The site considered here, on an RloB domain-containing protein from Serratia, poses a problem of mixed chemistry. A glycine-rich loop offers little but backbone, while the surface around it mingles acidic, basic and nonpolar side chains. A binder must repay the cost of displacing water from whichever of these groups it covers.

The target sequence is: MSKKIRKLRVVNKTFLIVCEGVSDKKFLERIKRFTVQRDGGLRVTVDESGGGGPRGVLNRAINYPGQFDRKYMFIDSDIAITQEVAKISQRKNIQIIQSKPFCLEGLLLKSKGFAKEIRDSQHAKQEMRDLYNLDLVITERWYEEHLTQEFFLSVIDDERNPSSRIFAEIRGMFIL

The starting design is a helical minibinder of 69 residues: QRYTTKGRSKQERQEIAGELAQELVERFKDASPEEQAREKRRLLREYGALGDKDLMDAVSLAFHLLEDQ

This is the structural model for those sequences.
């Protein structure tokens, strides 16, 4: 008589990532798609606050319904994080990860080897549009061509890449 | 209507919102939980009617700070 196998309990970990806007959400969903394995025991929810800067993102993360094992904010760095935002995020166990320099476009430009100094968020966005012949925003076609798993990991593995540390932090949001 | 972020840059909106949050914490730090809840609802309705998400977020976070005290 074969020994009856006990029913295994599936333990899923759930992470929340709140970002500022739709363009950030598209970026994070791209990373999620090639990093989070189906049936790997991790569920990652990505949502955007619809504006309001760091306060809007934090408020959305605090009030997001459900229980999460980890909560993250993914925000630009063109506005300094105030002491009150830092204090509340720490009290609520919400980790802050920032795109640098200034914004997501700045992070991506530096990851691709852009050598010139980036002056502000608007400069980063303009250089991104000019370099890749984009109309307004980073397209899904751009992500398919330029933000592959192989590229993403190559940035992390190259400590001299200015975006290496932040890309590693971003990857950390999608792994146990 | 003391505060508005209409026509302001991203940074100016955050500074104005921060000023409102600081004022609310100071004004209501000794208020009862019932009074805090009433004023939170009133201010959210006011800024919501104006469509000012930055000020609504400032109100929400100020009263989160007060509730956690």
């Amino acid at each position: 008589m074969s020994k009856k196998i006990r029913k295994l309990r599936v333990v899923n970990k759930t992470f929340l990532i709140v970002c500022e806007g739709v363009s950030d959400k598209k970026f994070l969903e791209r990373i999620k798609r090639f990093t989070v394995q189906r049936d790997g025991g991790l569920r990652v929810t990505v949502d955007e606050s619809g504006g309001g800067g760091p306060r809007g993102v934090l408020n959305r993360a605090i009030n997001y319904p459900g229980q999460f094992d980890r909560k993250y904010m993914f925000i630009d760095s063109d506005i300094a994080i105030t002491q009150e935002v830092a204090k509340i995020s720490q009290r609520k166990n919400i980790q802050i990860i920032q795109s640098k320099p200034f914004c997501l476009e700045g992070l991506l430009l530096k990851s691709k080897g852009f050598a010139k100094e980036i002056r502000d968020s608007q400069h980063a966005k303009q250089e991104m549009r000019d370099l890749y012949n984009l109309d307004l925003v980073i397209t899904e076609r751009w992500y398919e061509e330029h933000l592959t798993q192989e590229f993403f990991l190559s940035v992390i593995d190259d400590e001299r890449n200015p975006s290496s540390r932040i890309f590693a932090e971003i990857r950390g949001m999608f792994i146990l | 209507q003391r505060y508005t972020t209409k026509g302001r840059s991203k940074q100016e909106r955050q500074e104005i919102a921060g000023e409102l949050a600081q004022e609310l914490v100071e004004r209501f730090k000794d208020a009862s939980p019932e009074e805090q809840a009433r004023e939170k609802r009133r201010l959210l309705r006011e800024y919501g009617a104006l469509g000012d998400k930055d000020l609504m977020d400032a109100v929400s976070l100020a009263f989160h700070l007060l509730e956690d005290q």

All structures here are predicted, and the effect of each substitution is inferred from the modelled interface rather than measured. Each candidate is built from and compared with the reference, the best design so far, which changes only where stated.

## Candidate 1: p.Asp57Leu

Asp57, in the binder's third helix, has no assignable partner because the starting design cannot be placed reliably on the target. With leucine there, predicted binding is reduced. The placement remains uncertain, so no contact explains the loss.

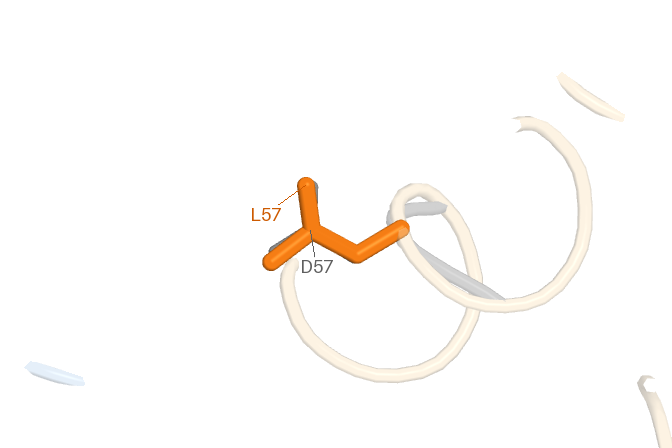
The p.Asp57Leu site, with the old binder laid onto the new pose, shows the old side chain in gray and the new in orange, while no target residue (blue in close-ups) is near enough to draw. The close-ups each come from a single predicted structure, whose polar contacts are dashed; the text follows the consensus of the predictions, so the two can differ.

## Candidate 2: p.Leu61Arg

Arginine replaces binder Leu61, one turn along the helix and likewise without defined partners. The calculation disfavors the change. Neither design settles on the target, leaving the cause open.

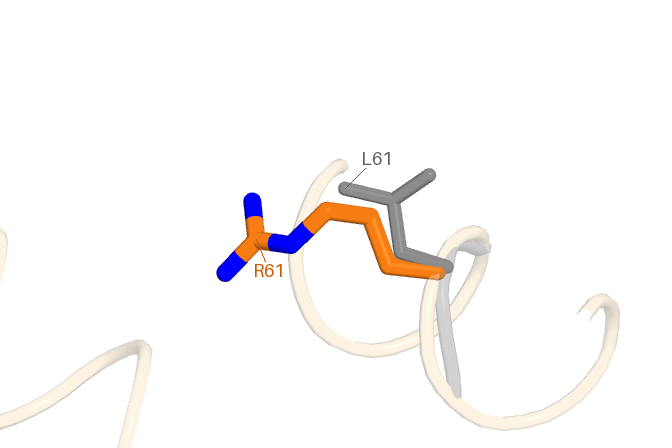
The p.Leu61Arg site, with the old binder laid onto the new pose and no target residue in range.

## Candidate 3: p.His64Leu

Binder His64, another turn along and also without known contacts, becomes leucine. By the model, this candidate is far more likely to bind, and it becomes the reference. The binder now takes a definite position, with Leu64 against target Ile88 and Lys92. Leucine probably suits the nonpolar surface formed by the isoleucine and the lysine's hydrocarbon stem.

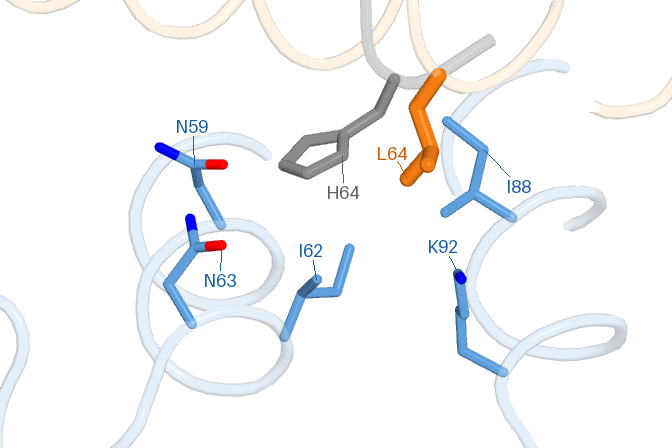
The p.His64Leu site with target Asn59, Ile62, Asn63, Ile88 and Lys92.

## Candidate 4: p.Ala58Asn

Asparagine replaces Ala58 of the binder's third helix, which only grazes target Arg55. Predicted binding falls sharply. The binder loses its defined position, perhaps because a larger side chain fits poorly here.

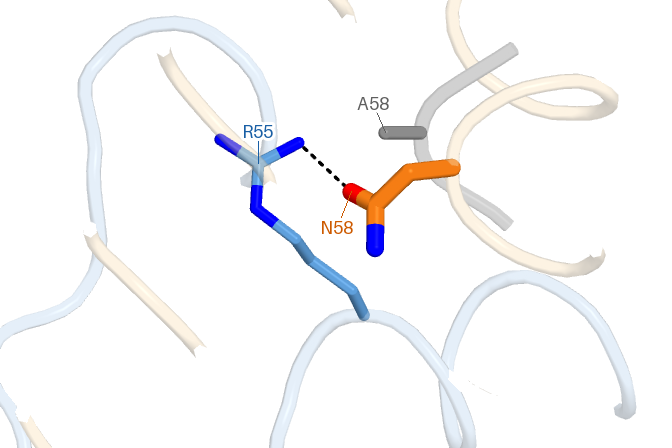
The p.Ala58Asn site with target Arg55.

## Candidate 5: p.Leu64Ala

Binder Leu64, resting on target Ile88 and Lys92, is shortened to alanine. This is expected to hurt greatly. Ala64 keeps no consistent contact, although binder residues 57 and 61 gain contacts with target Asn59. A methyl group appears too short to replace the leucine's packing.

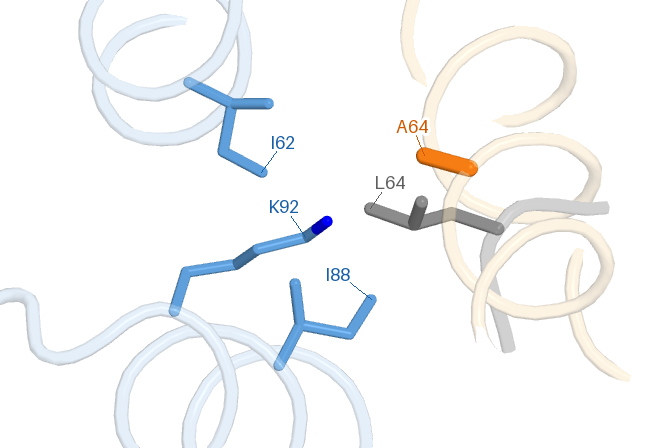
The p.Leu64Ala site with target Ile62, Ile88 and Lys92.

## Candidate 6: p.Lys10Arg + p.Leu64His

Lys10, in the binder's first helix, forms salt bridges with target Glu20, Asp76 and Asp78 and touches Ile79, while binder Leu64 meets target Ile88 and Lys92. The pair of substitutions is disfavored by the calculation. Arg10 keeps the same partners, whereas His64 trades target Ile88 for Ile62. Poorer packing at position 64 is a plausible cause, but the two effects are not separated.

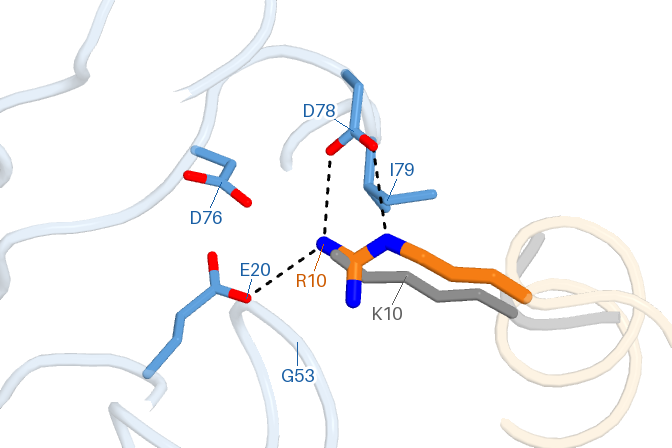
The p.Lys10Arg site with target Glu20, Gly53, Asp76, Asp78 and Ile79.

## Candidate 7: p.Asp57Thr + p.Leu64Trp

Binder Asp57 lies against target Arg55 and hydrogen-bonds to Asn59, and binder Leu64 covers target Ile88 and Lys92. Replacing both makes binding much less likely, by the model. No reliable arrangement remains. Tryptophan may be too bulky, or threonine may fail to replace the aspartate's interactions.

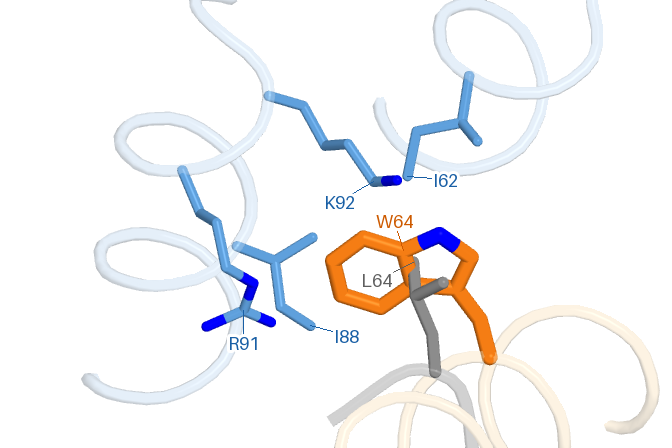
The p.Leu64Trp site with target Ile62, Ile88, Arg91 and Lys92.

## Candidate 8: p.Asp57Lys

This substitution reverses the charge of binder Asp57, which contacts target Arg55 and Asn59. Predicted binding is greatly reduced. The complex becomes ill-defined, plausibly because lysine brings a positive charge beside the arginine.

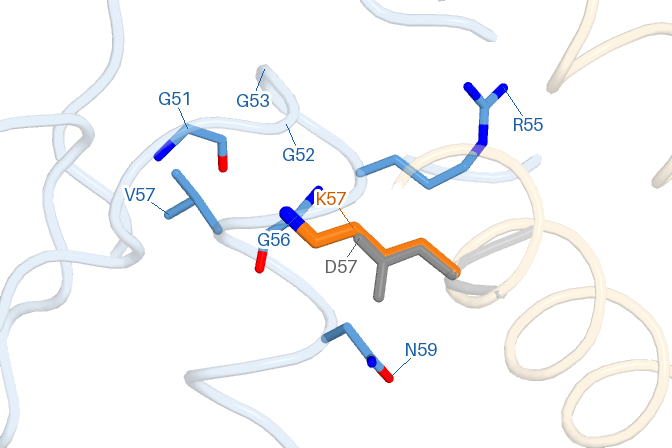
The p.Asp57Lys variant laid onto the earlier pose, with target residues including Gly52, Arg55, Gly56 and Asn59.

## Candidate 9: p.Gly18Asp

Aspartate replaces Gly18 of the binder's first helix, which makes only glancing contact with target Arg55. The calculation favors this candidate, making it the reference. Asp18 forms a salt bridge with that arginine, the likely source of the gain. Replacing a flexible glycine may also steady the helix.

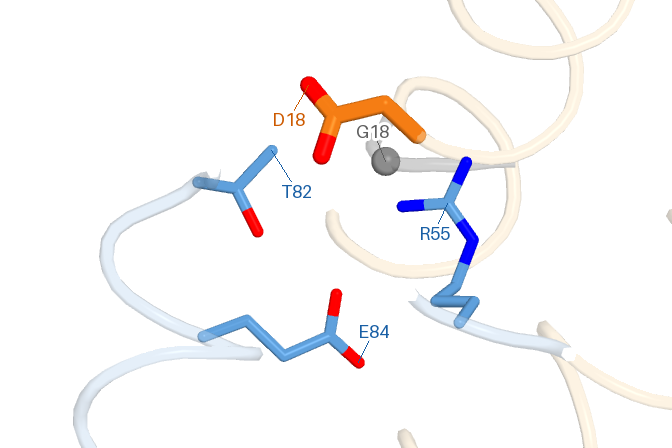
The p.Gly18Asp site with target Arg55, Thr82 and Glu84.

## Candidate 10: p.Asp57Leu

Leucine again replaces binder Asp57, which now hydrogen-bonds to target Asn59. Predicted binding improves, and the substitution is carried forward. Leu57 lies across target Gly52, Arg55, Gly56 and Asn59, and the backbone of binder Leu65 gains a hydrogen bond to target Arg91.

Glycines leave room for a nonpolar group to approach the backbone closely, which may explain the gain. The same substitution is disfavored in candidate 1, suggesting that it pays only once other residues hold the binder in place.

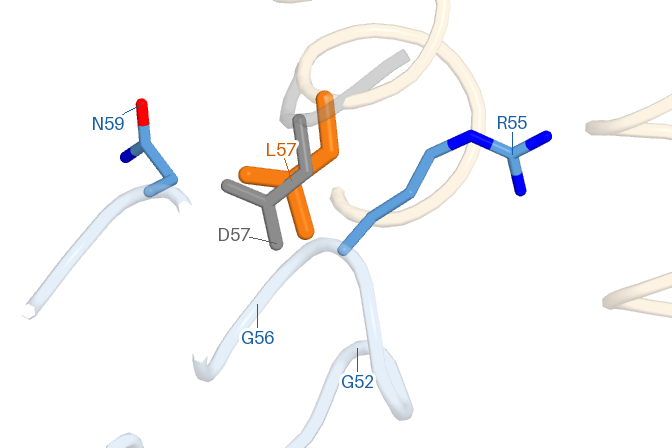
The p.Asp57Leu site with target Gly52, Arg55, Gly56 and Asn59.

## Candidate 11: p.Leu61Tyr + p.Leu64Tyr

Binder Leu61 touches target Arg55 and Ile88, and binder Leu64 touches target Lys92. Changing both to tyrosine is strongly disfavored by the calculation. The binder can no longer be placed with confidence. The rings may crowd the interface, though neither can be blamed alone.

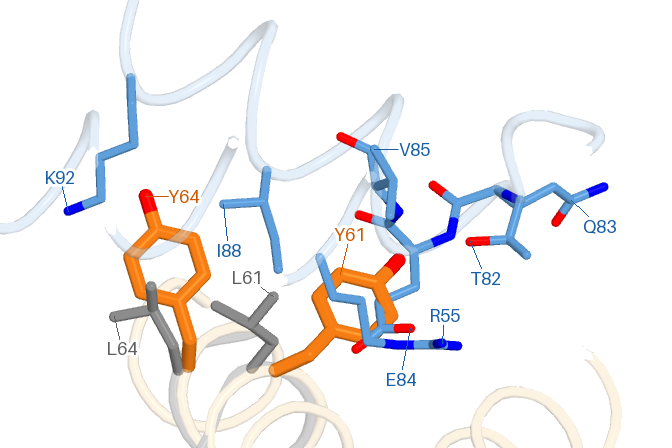
The p.Leu61Tyr + p.Leu64Tyr variant laid onto the earlier pose, with target residues including Arg55, Glu84, Ile88 and Lys92.

## Candidate 12: p.Ala58Glu

Glutamate replaces binder Ala58, which lightly brushes target Arg55 and Glu84. The change is expected to hurt. Glu58 forms a salt bridge with the arginine but also approaches the like-charged Glu84, and binder Lys53 loses its hydrogen bond to the backbone of target Ser49. These costs seem to outweigh the new ion pair.

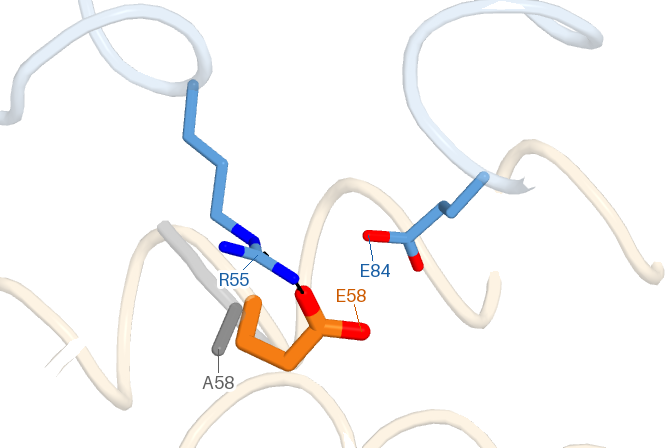
The p.Ala58Glu site with target Arg55 and Glu84.

## Candidate 13: p.Lys53Arg + p.Leu65Tyr

In the binder's third helix, Lys53 hydrogen-bonds to the backbone of target Ser49. Binder Leu65 rests on target Glu84, Lys87 and Ile88, with its backbone bonded to Arg91. Together the substitutions improve predicted binding, and both enter the reference.

Arg53 hydrogen-bonds to the backbone of target Ser49 and Gly50 and lies against Gly51, while Tyr65 keeps the leucine's packing partners. Binder Leu61 and Asp68 gain contact with target Leu58 and Arg91, respectively, although binder Ala62 loses a backbone hydrogen bond to target Glu84. Arginine's additional donors, tyrosine's broader surface, or both could account for the result.

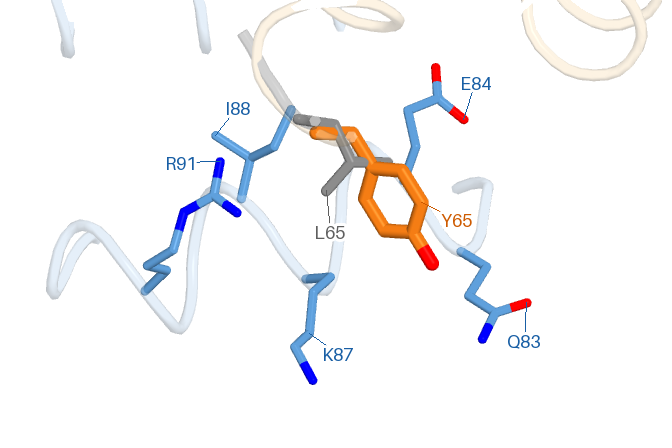
The p.Leu65Tyr site with target Gln83, Glu84, Lys87, Ile88 and Arg91.

## Candidate 14: p.Glu26Arg + p.Tyr65Leu

Glu26, in the binder's first helix, has no lasting target contact, whereas binder Tyr65 covers target Glu84, Lys87 and Ile88. This candidate is less likely to bind, by the model. Arg26 finds no steady partner either. Leu65 keeps the tyrosine's neighbors and regains its backbone bond to target Arg91, while binder Leu64 shifts from target Ile88 to Lys92. The result hints that tyrosine is preferable, though the charge reversal may contribute.

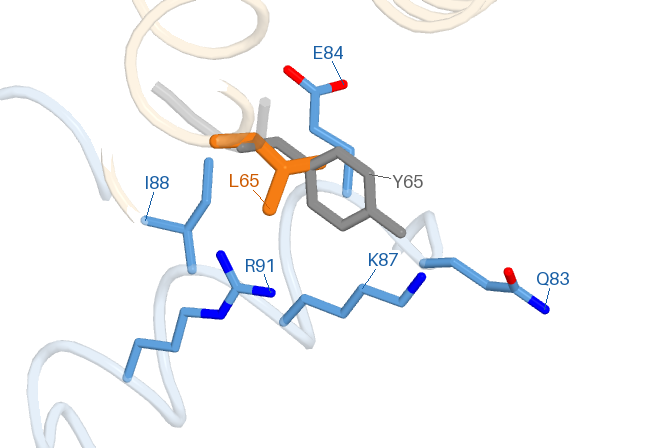
The p.Tyr65Leu site with target Gln83, Glu84, Lys87, Ile88 and Arg91.

## Candidate 15: p.Ala58Ile

Binder Ala58, just within reach of target Arg55, becomes isoleucine. Predicted binding drops steeply. Ile58 adds little contact, while binder Arg53 loses its hydrogen bonds to the target loop and binder Asp18 leaves target Thr82. Since polar, acidic and nonpolar replacements are all disfavored, size is the likely constraint.

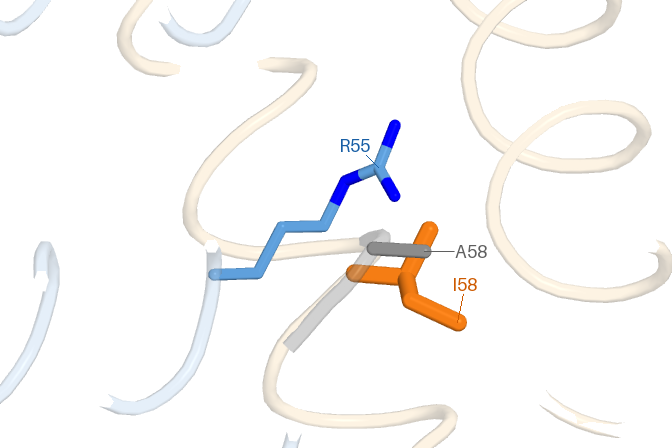
The p.Ala58Ile site with target Arg55.

## Candidate 16: p.Leu57Ala + p.Leu64Tyr

Binder Leu57 spans target Gly52, Arg55, Gly56 and Asn59, and binder Leu64 meets target Ile88. The calculation disfavors the double substitution. Ala57 no longer reaches target Gly56 and meets Asn59 through a backbone hydrogen bond. Tyr64 touches target Ile62, Ile88 and Lys92, hydrogen-bonding to the last. Lost packing at position 57 may outweigh these additions, or the tyrosine may itself be a burden.

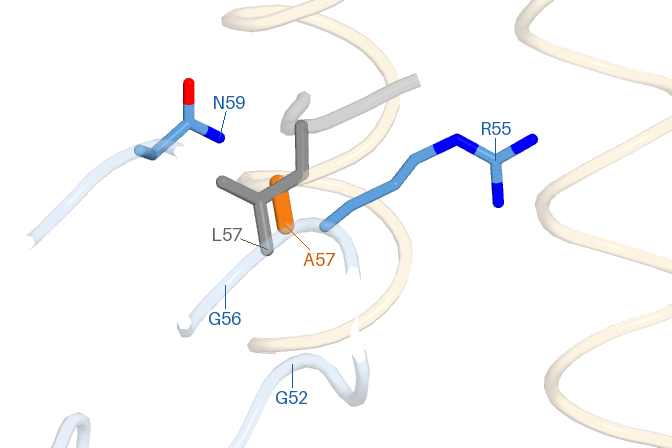
The p.Leu57Ala site with target Gly52, Arg55, Gly56 and Asn59.

## Candidate 17: p.Tyr65Asn

Asparagine replaces binder Tyr65, which lies along target Glu84, Lys87 and Ile88. Predicted binding is reduced. Of those partners Asn65 reaches only Ile88, and binder Asp18, Leu61 and Leu64 also lose packing. The small amide probably covers too little of the target helix.

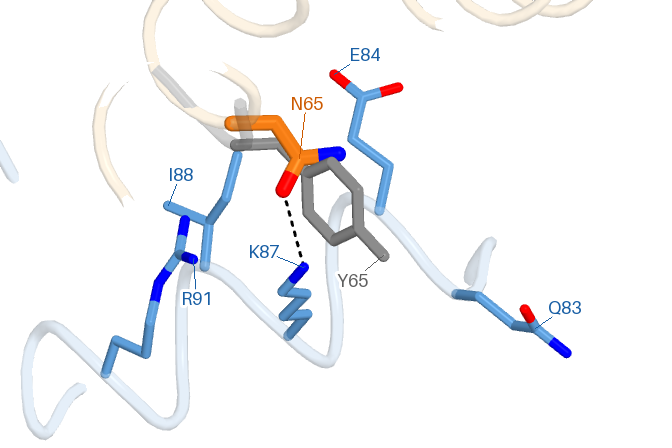
The p.Tyr65Asn site with target Gln83, Glu84, Lys87, Ile88 and Arg91.

## Candidate 18: p.Tyr65Arg

Binder Tyr65, with the same partners, now becomes arginine. This is expected to hurt severely. The model finds no dependable placement, possibly because a flexible cation replaces the ring near positively charged target Lys87 and Arg91.

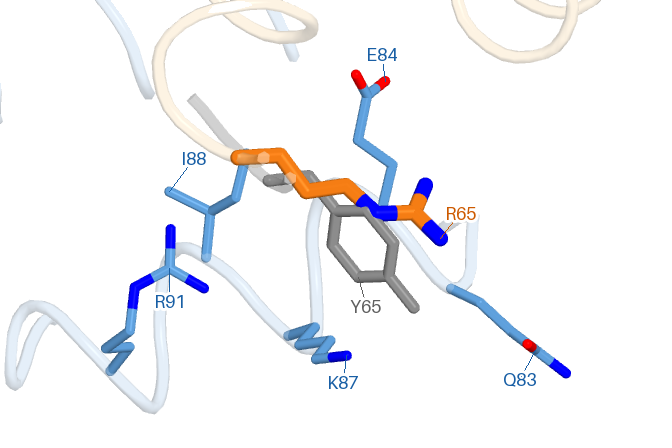
The p.Tyr65Arg site with target Gln83, Glu84, Lys87, Ile88 and Arg91.

## The resulting design

Candidate 13 is the best overall and, by the model, far more likely to bind than the starting design. It carries p.Gly18Asp + p.Lys53Arg + p.Asp57Leu + p.His64Leu + p.Leu65Tyr, and its interface is predicted with confidence.

Its sequence is: QRYTTKGRSKQERQEIADELAQELVERFKDASPEEQAREKRRLLREYGALGDRDLMLAVSLAFLYLEDQ

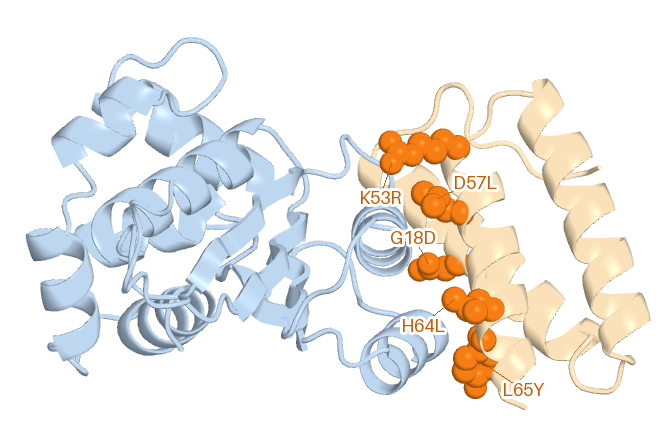
The whole final complex, with the target pale blue, the binder pale orange and side chains that differ from the start as orange spheres.

The predictions favor a largely nonpolar face on the binder's third helix. Leu57 covers the target around Gly52 and Gly56, binder Leu61 meets target Arg55, Leu58 and Ile88, and binder Leu64 also rests on Ile88. Binder position 65 does best with a broad, uncharged side chain such as tyrosine against target Glu84, Lys87 and Ile88.

Around this face, the favored design matches charges and hydrogen bonds. Binder Asp18 pairs with target Arg55, binder Lys10 with target Asp76 and Asp78, and binder Arg53 with the backbone of target Ser49 and Gly50, although only Asp18 is tested alone.

The predictions argue against enlarging binder Ala58, shortening Leu64 to alanine or Tyr65 to asparagine, and placing a positive charge at binder position 57 or 65. Aromatic rings at binder positions 61 and 64 are also disfavored, though only in paired substitutions, so leucine remains the best-supported choice at both.